Editing a nanobody against a Paenibacillus hydroxyacylglutathione hydrolase

The target, from this zinc-dependent enzyme: MTAREMHAQEVAMKAIDREELFILDVRNPSDFEEWKIEGRNFQLLNIPYFDLIDGVEEILDQIPSELEVLVVCAKEGSSIMVADMLAEQGRSVAYLKGGMKAGANILYR

The starting nanobody: EVQLVESGGGLVQTGGSLRLSCTASGSTFGIIVSGWYRQVPGTQYELVAGISSSGTPFYEDSVKGRFTISRDNAKNTLYLQMNSLKPEDTGMYYCAGYFRGRTRFSWGQGTQVTVSS

In silico complex, binder last:
């Protein structure tokens, strides 16, 4: 299974259209607390990347099977690594193109 | 269990080239995603380059055009060709991968790359 690329414009439209989306944010907690992607029907979970890579199976019960999962980090590279792992575990997964840094102009308001 | 061993690091002058290798051993019945990370001690790990599950390479912006990642499935080996090296590329380079049927990412022990002026 291969994760798909999602652009910030699509995320914004999903928020406007009240679509369900599960966001896995792998940034450190201070960045997550400072700002995060939000939407009326979005679910958010923050698990820092390096906690995640040592214990993938411990977090799988927290990742839904029936929602699309969007993996985000500051840039995109580590989110691709995580997204492809989650896709192998049977999740419907995307990563945010350019990460939170590229998406901030569209998503932060 | 999959074990990753890096090699090919060393000392090189600015503008030089190095080729890193990462050989996988153990139960390697399918690699899902793999890549190279680097770290200067006391700093965060930085992804350098990877190969997605579709086989598509991806790169950190700072190395794009200078580094090339590739994989030889017959040898279970991941390569990083590093050209036009800069002092900023200095760090410990780690190979990482997620393999089919595993529950953890696999990491190597690292290989040092030092770029002098």
């Amino acid at each position: 299974m291969t994760a798909r690329e999602m652009h910030a414009q699509e995320v914004a439209m999903k928020a406007i259209d009240r679509e369900e989306l599960f966001i896995l944010d792998v940034r450190n907690p201070s960045d997550f607390e400072e700002w995060k992607i939000e939407g009326r029907n979005f679910q958010l979970l923050n698990i820092p990347y390096f906690d995640l890579i040592d214990g993938v199976e411990e977090i799988l019960d927290q990742i839904p099977s029936e929602l699309e999962v969007l993996v985000v980090c500051a840039k995109e590279g580590s989110s691709i690594m995580v997204a492809d792992m989650l896709a192998e575990q049977g999740r419907s997964v995307a990563y945010l193109k350019g990460g939170m840094k590229a998406g901030a102009n569209i998503l932060y308001r | 269990e999959v074990q990753l061993v890096e090699s090919g690091g060393g000392l090189v002058q600015t503008g030089g080239s190095l080729r890193l290798s990462c050989t996988a051993s153990g139960s390697t019945f399918g690699i899902i995603v793999s890549g190279w990370y680097r770290q200067v001690p006391g700093t965060q790990y930085e992804l350098v380059a990877g190969i997605s599950s579709s086989g598509t390479p991806f790169y950190e912006d700072s190395v794009k055009g200078r580094f090339t990642i590739s994989r030889d499935n017959a040898k279970n080996t991941l390569y990083l060709q590093m050209n036009s090296l800069k002092p900023e590329d200095t760090g410990m380079y780690y190979c990482a991968g997620y393999f089919r049927g595993r529950t953890r990412f696999s990491w190597g022990q690292g290989t040092q790359v030092t770029v002098s002026s």

The target site combines hydrophobic helix residues (Tyr49, Phe50, Ile80, Met81, Met85) with acidic ones (Asp54, Glu57, Asp84, Glu88). The binder meets it with all three CDR loops and part of its framework. Numbering is sequential along each chain, not an antibody scheme. Edited residues are always the binder's, and the residues they touch are the target's.

All structures and binding effects here are computed predictions; none comes from the laboratory. Each step is compared with the working design, the best so far.

Step 1. Should I expect Phe58Leu with Arg102Tyr to change binding? Phe58, in CDR2, rests on Gly77, Ile80 and Met81; Arg102, in CDR3, grazes Gln89. Prediction: yes, greatly for the worse. No reliable complex emerges, so neither edit can be blamed individually.

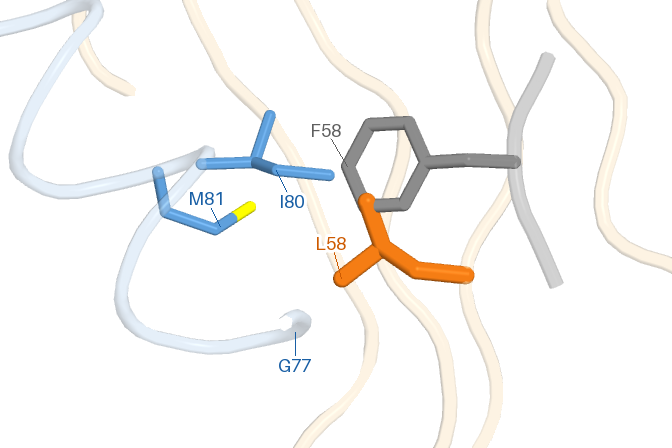
Phe58Leu beside Gly77, Ile80 and Met81, with the old side chain gray, the new one orange and target residues blue. Dashes in these pictures mark polar contacts in a single prediction; only those that persist from model to model count as bonds in the text.

Step 2. Does Ile32Val with Phe58Leu hurt or help? Ile32, in CDR1, lies against Asp84 and Glu88, and Phe58 covers Gly77, Ile80 and Met81. Prediction: it hurts. Val32 keeps both partners, but Leu58 loses Gly77, and two hydrogen bonds disappear elsewhere. A flat ring may cover the helix at this glycine better than a branched chain does.

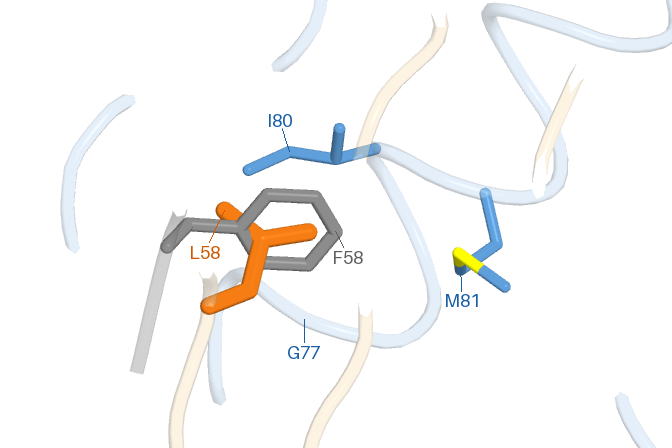
Phe58Leu near the target's Gly77, Ile80 and Met81.

Step 3. Is a variant with Ser54Thr and Phe58Tyr worse than the working design? Ser54, in CDR2, brushes Thr2, while Phe58 sits on the Gly77 patch. Prediction: yes, far worse, with no dependable binding arrangement. The patch may have no room for tyrosine's hydroxyl, though Thr54 could also be responsible.

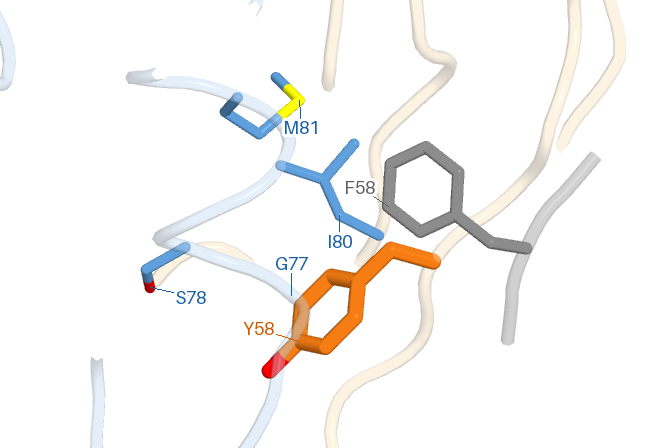
Phe58Tyr near the target's Gly77, Ser78, Ile80 and Met81.

Step 4. Assume Ser54Phe and Thr103Ile are introduced: does binding drop? Ser54 hardly reaches Thr2; Thr103, in CDR3, touches and hydrogen-bonds to Glu57. Prediction: yes, it drops. Phe54 leans on Thr2, and Ile103 touches Glu57 without the bond. Three other hydrogen bonds go, and the added nonpolar packing apparently does not compensate.

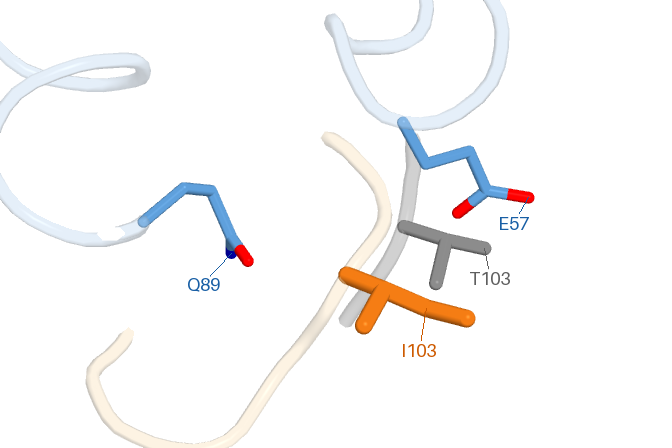
Thr103Ile near the target's Glu57 and Gln89.

Step 5. Should I expect Thr103Pro with Phe105Leu to change binding? Thr103 bonds to Glu57, and Phe105, also in CDR3, covers Ile53, Val56, Met81 and Met85. Prediction: yes, for the better, and both edits are kept. Pro103 nearly leaves Glu57, while Leu105 touches Asp54 and Met85 and forms a backbone-to-backbone hydrogen bond with Asp54. The binder's Asp61 gains a salt bridge to Lys75. A stiffer loop and smaller side chain may let the backbones meet, but the credit cannot be divided.

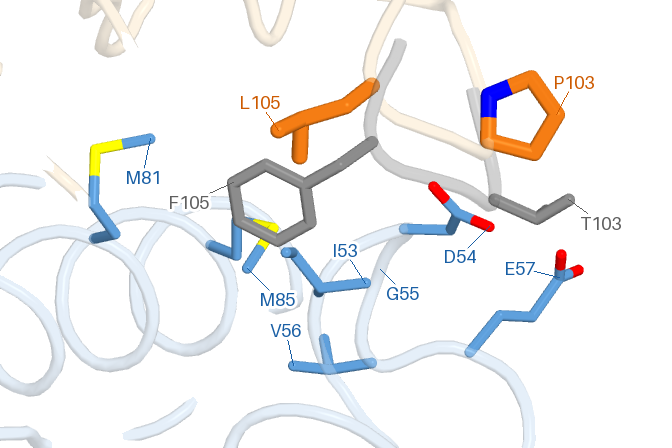
Phe105Leu and Thr103Pro by the target's Ile53 to Glu57, Met81 and Met85.

Step 6. Does Tyr98Ile with Phe99Trp hurt or help? In CDR3, Tyr98 lies on Met85 and Glu88 and hydrogen-bonds to Gln89; Phe99 has no lasting contact. Prediction: it hurts badly, leaving no credible complex. Losing the ring over Met85 is one possible cause, and a bulkier Trp99 distorting the loop is another.

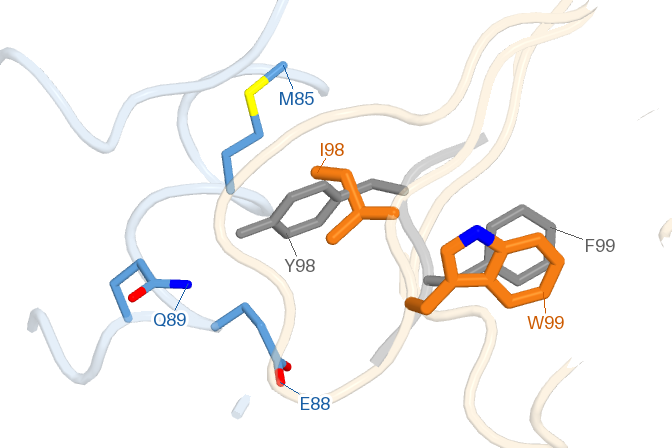
Tyr98Ile and Phe99Trp with the target's Met85, Glu88 and Gln89.

Step 7. Is a variant with Ser52Gly and Pro103Leu worse? Ser52, in CDR2, skims Ile80 and Asp84, and Pro103 skims Glu57. Prediction: yes, worse. Gly52 remains marginal, Leu103 settles against Glu57, and the binder's Ser53 stops packing against Asp84. Both edits free the backbone, which may make the loops costlier to order.

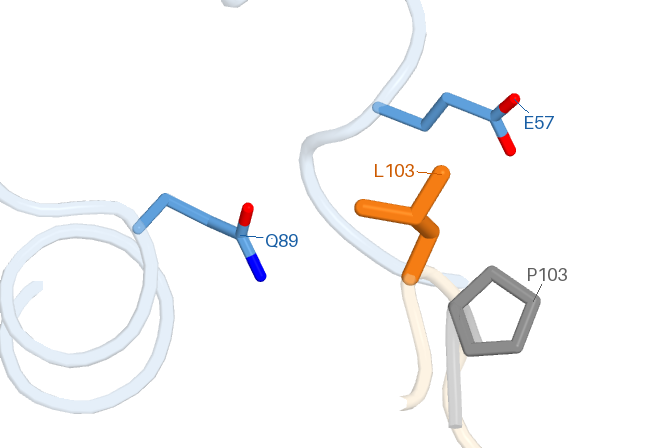
Pro103Leu near the target's Glu57 and Gln89.

Step 8. Assume Phe58Ala and Tyr98Phe are introduced: does binding drop? Phe58 covers Gly77, Ile80 and Met81; Tyr98 contacts Met85, Glu88 and Gln89. Prediction: yes, steeply, and the binder finds no convincing placement. Alanine removes a whole ring whereas Phe98 lacks only a hydroxyl, so position 58 is the likelier cause.

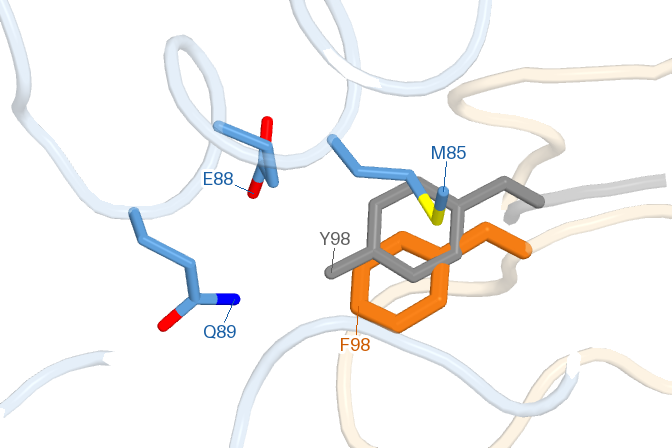
Tyr98Phe near the target's Met85, Glu88 and Gln89.

Step 9. Should I expect Val33Ile with Arg104Val to change binding? Val33, in CDR1, presses on Met81 and Asp84; Arg104, in CDR3, now forms a salt bridge with Glu58. Prediction: yes, much for the worse, with no trustworthy complex. Removing a positive charge beside an acidic loop could explain this, as could crowding by Ile33.

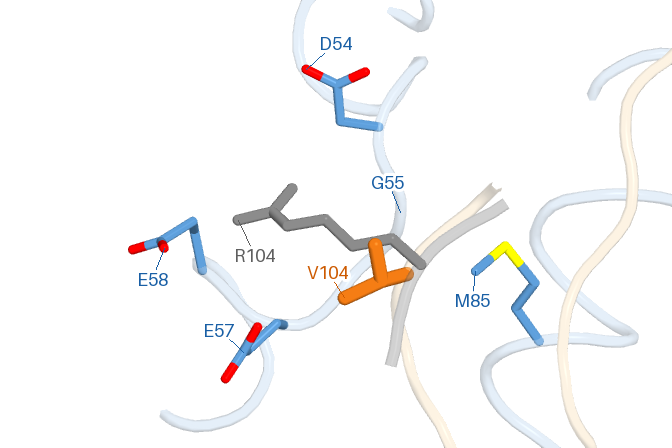
Arg104Val near the target's Asp54, Glu57 and Glu58.

Step 10. Does Tyr98His with Arg104Asn hurt or help? Tyr98 spans Met85, Glu88 and Gln89, and Arg104 pairs with Glu58. Prediction: it hurts severely, and the binder's placement becomes uncertain. Asparagine cannot replace the charge, and histidine offers Met85 a smaller, more polar ring; either might matter.

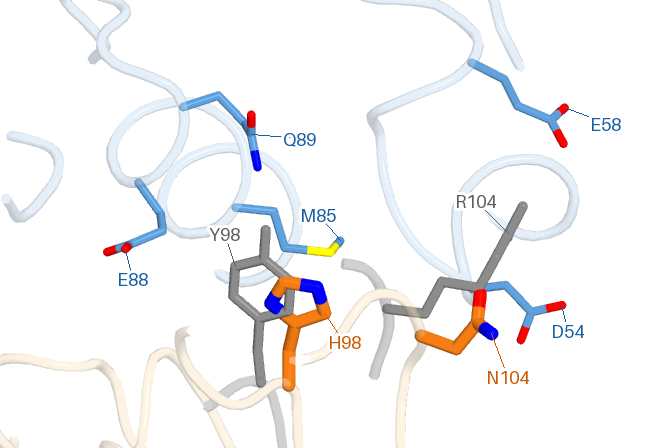
Tyr98His and Arg104Asn with the target's Asp54, Glu58, Met85, Glu88 and Gln89.

Step 11. Is the Arg100Lys variant worse? Arg100, in CDR3, makes a salt bridge with Glu88. Prediction: no, the two are comparable, and Arg100 stays. Lys100 only just reaches Glu88, suggesting that a nearby positive charge suffices or that this bridge contributes little.

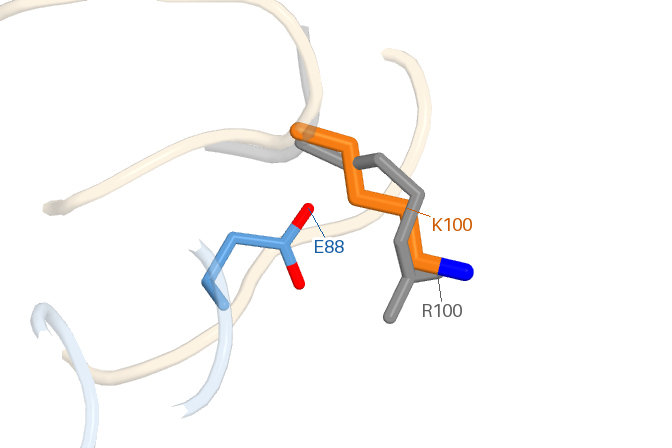
Arg100Lys beside the target's Glu88.

Step 12. Assume Leu105Val is introduced: does binding drop? Leu105 touches Asp54 and Met85, and its backbone bonds to that of Asp54. Prediction: no, it rises, and Val105 joins the working design. Valine keeps both Asp54 interactions but loses Met85. The contacts do not explain the gain, though valine's preference for an extended backbone may support the hydrogen bond.

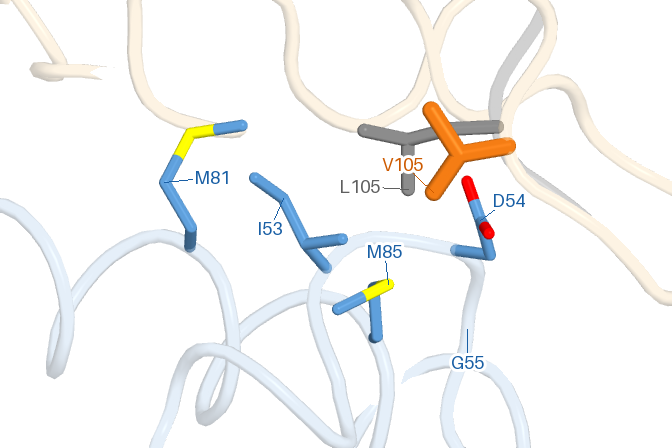
Leu105Val near the target's Ile53, Asp54, Gly55, Met81 and Met85.

Step 13. Should I expect Ser53Gly with Tyr98Phe to change binding? Ser53, in CDR2, bonds to Asp84 through both side chain and backbone; Tyr98 touches Met85 and Glu88 and bonds to Gln89. Prediction: no, it stays about level, and neither edit is kept. Gly53 retains the backbone bond, and Phe98 still covers Met85 and Glu88. Both hydroxyls seem dispensable, which strengthens the suspicion of Phe58Ala in step 8.

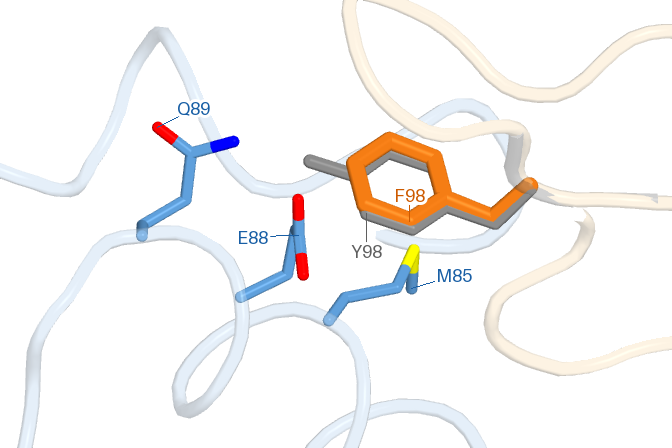
Tyr98Phe with the target's Met85, Glu88 and Gln89.

Step 14. Does Ser53Phe with Ser54Ile hurt or help? Ser53 holds Asp84, and Ser54 just brushes Thr2. Prediction: neither, so both serines stay. The two new side chains rest on Thr2, and the backbone bond to Asp84 survives. This edge of the site appears to tolerate bulk without rewarding it.

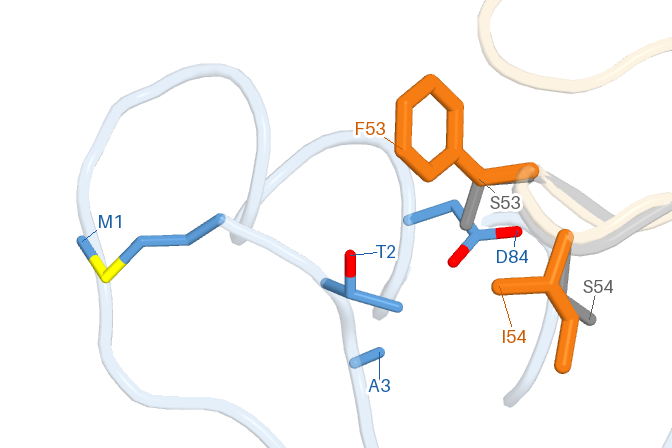
Ser53Phe and Ser54Ile near the target's Met1, Thr2, Ala3 and Asp84.

Step 15. Is the Ser34Tyr variant worse? Ser34, in CDR1, makes only glancing contact with Met81. Prediction: yes, worse. Tyr34 engages Met81 no better, and the binder's Arg100 gains packing against Glu88. These contacts leave the decline unexplained; the large ring may disturb the binder's own structure.

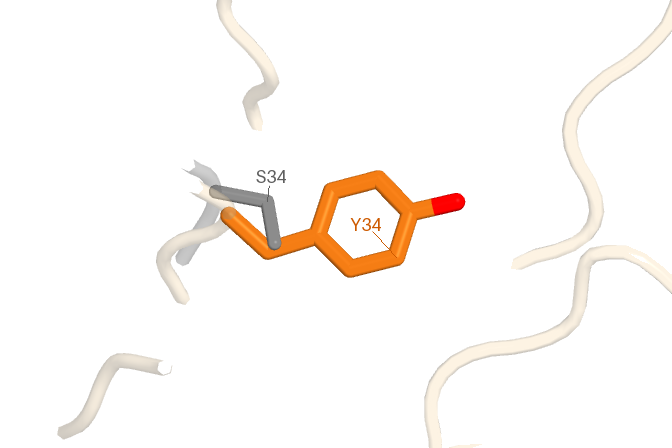
Ser34Tyr, with no target residue close enough to be drawn.

Step 16. Assume Ile32Val and Ser52Arg are introduced: does binding drop? Ile32 lies against Asp84 and Glu88, while Ser52 scarcely reaches Ile80 and Asp84. Prediction: no, it rises, and both edits are kept. Val32 has the same partners. Arg52 lies along Ile80, forms a salt bridge with Asp84 and hydrogen-bonds to the backbone of Ala3, while the binder's Ser53 lets go of Asp84. Arginine's reach and charge probably supply the gain, although it is never tested alone.

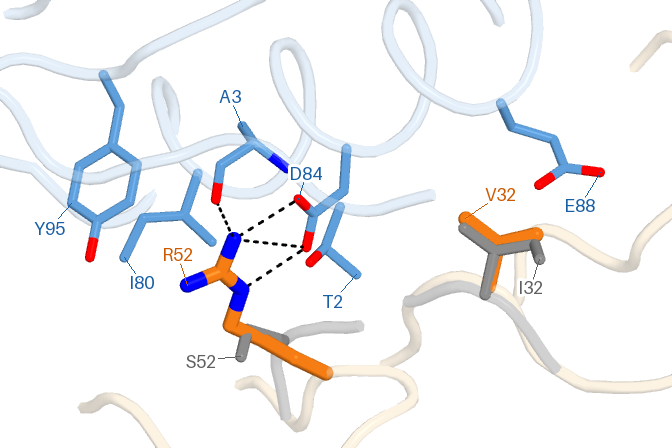
Ser52Arg and Ile32Val near the target's Ala3, Ile80, Asp84 and Glu88.

The best design overall carries Ile32Val, Ser52Arg, Thr103Pro and Phe105Val. Its modelled interface is confident, and it is predicted to bind far better than the start.

Its sequence: EVQLVESGGGLVQTGGSLRLSCTASGSTFGIVVSGWYRQVPGTQYELVAGIRSSGTPFYEDSVKGRFTISRDNAKNTLYLQMNSLKPEDTGMYYCAGYFRGRPRVSWGQGTQVTVSS

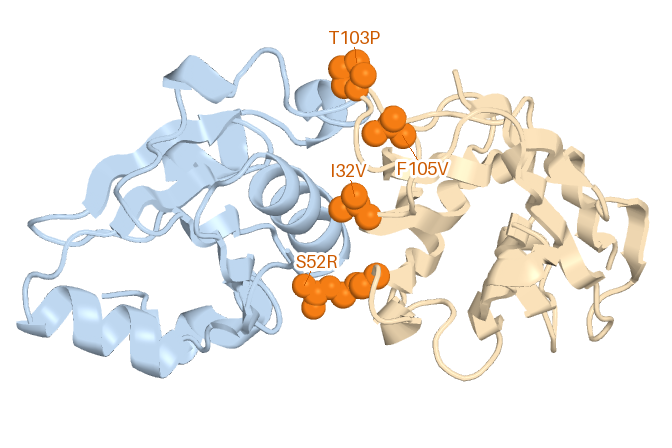
The final complex, with the target pale blue, the binder pale orange and side chains that differ from the start as orange spheres.

What does this target want from a binder? The predictions favor phenylalanine at binder position 58, over the target's Gly77, Ile80 and Met81, and tyrosine or phenylalanine at 98, over Met85. They favor positive charges facing the target's acids: Arg52 at Asp84, arginine or lysine at 100 near Glu88, and Arg104 by the acidic loop, where it finally pairs with Asp54. In CDR3, they prefer Pro103 and a compact Val105 whose backbone bonds to Asp54. The binder's Val32 and Val33 also pack against the helix, while its framework residues Tyr37, Gln44, Tyr45 and Trp107 cover the target's Tyr49, Phe50 and Ile53.

The predictions argue against tyrosine at 34 and, with less certainty because those edits come in pairs, against replacing Phe58 or Arg104 or putting isoleucine or histidine at 98. Extra bulk at 53 and 54 brings no predicted gain.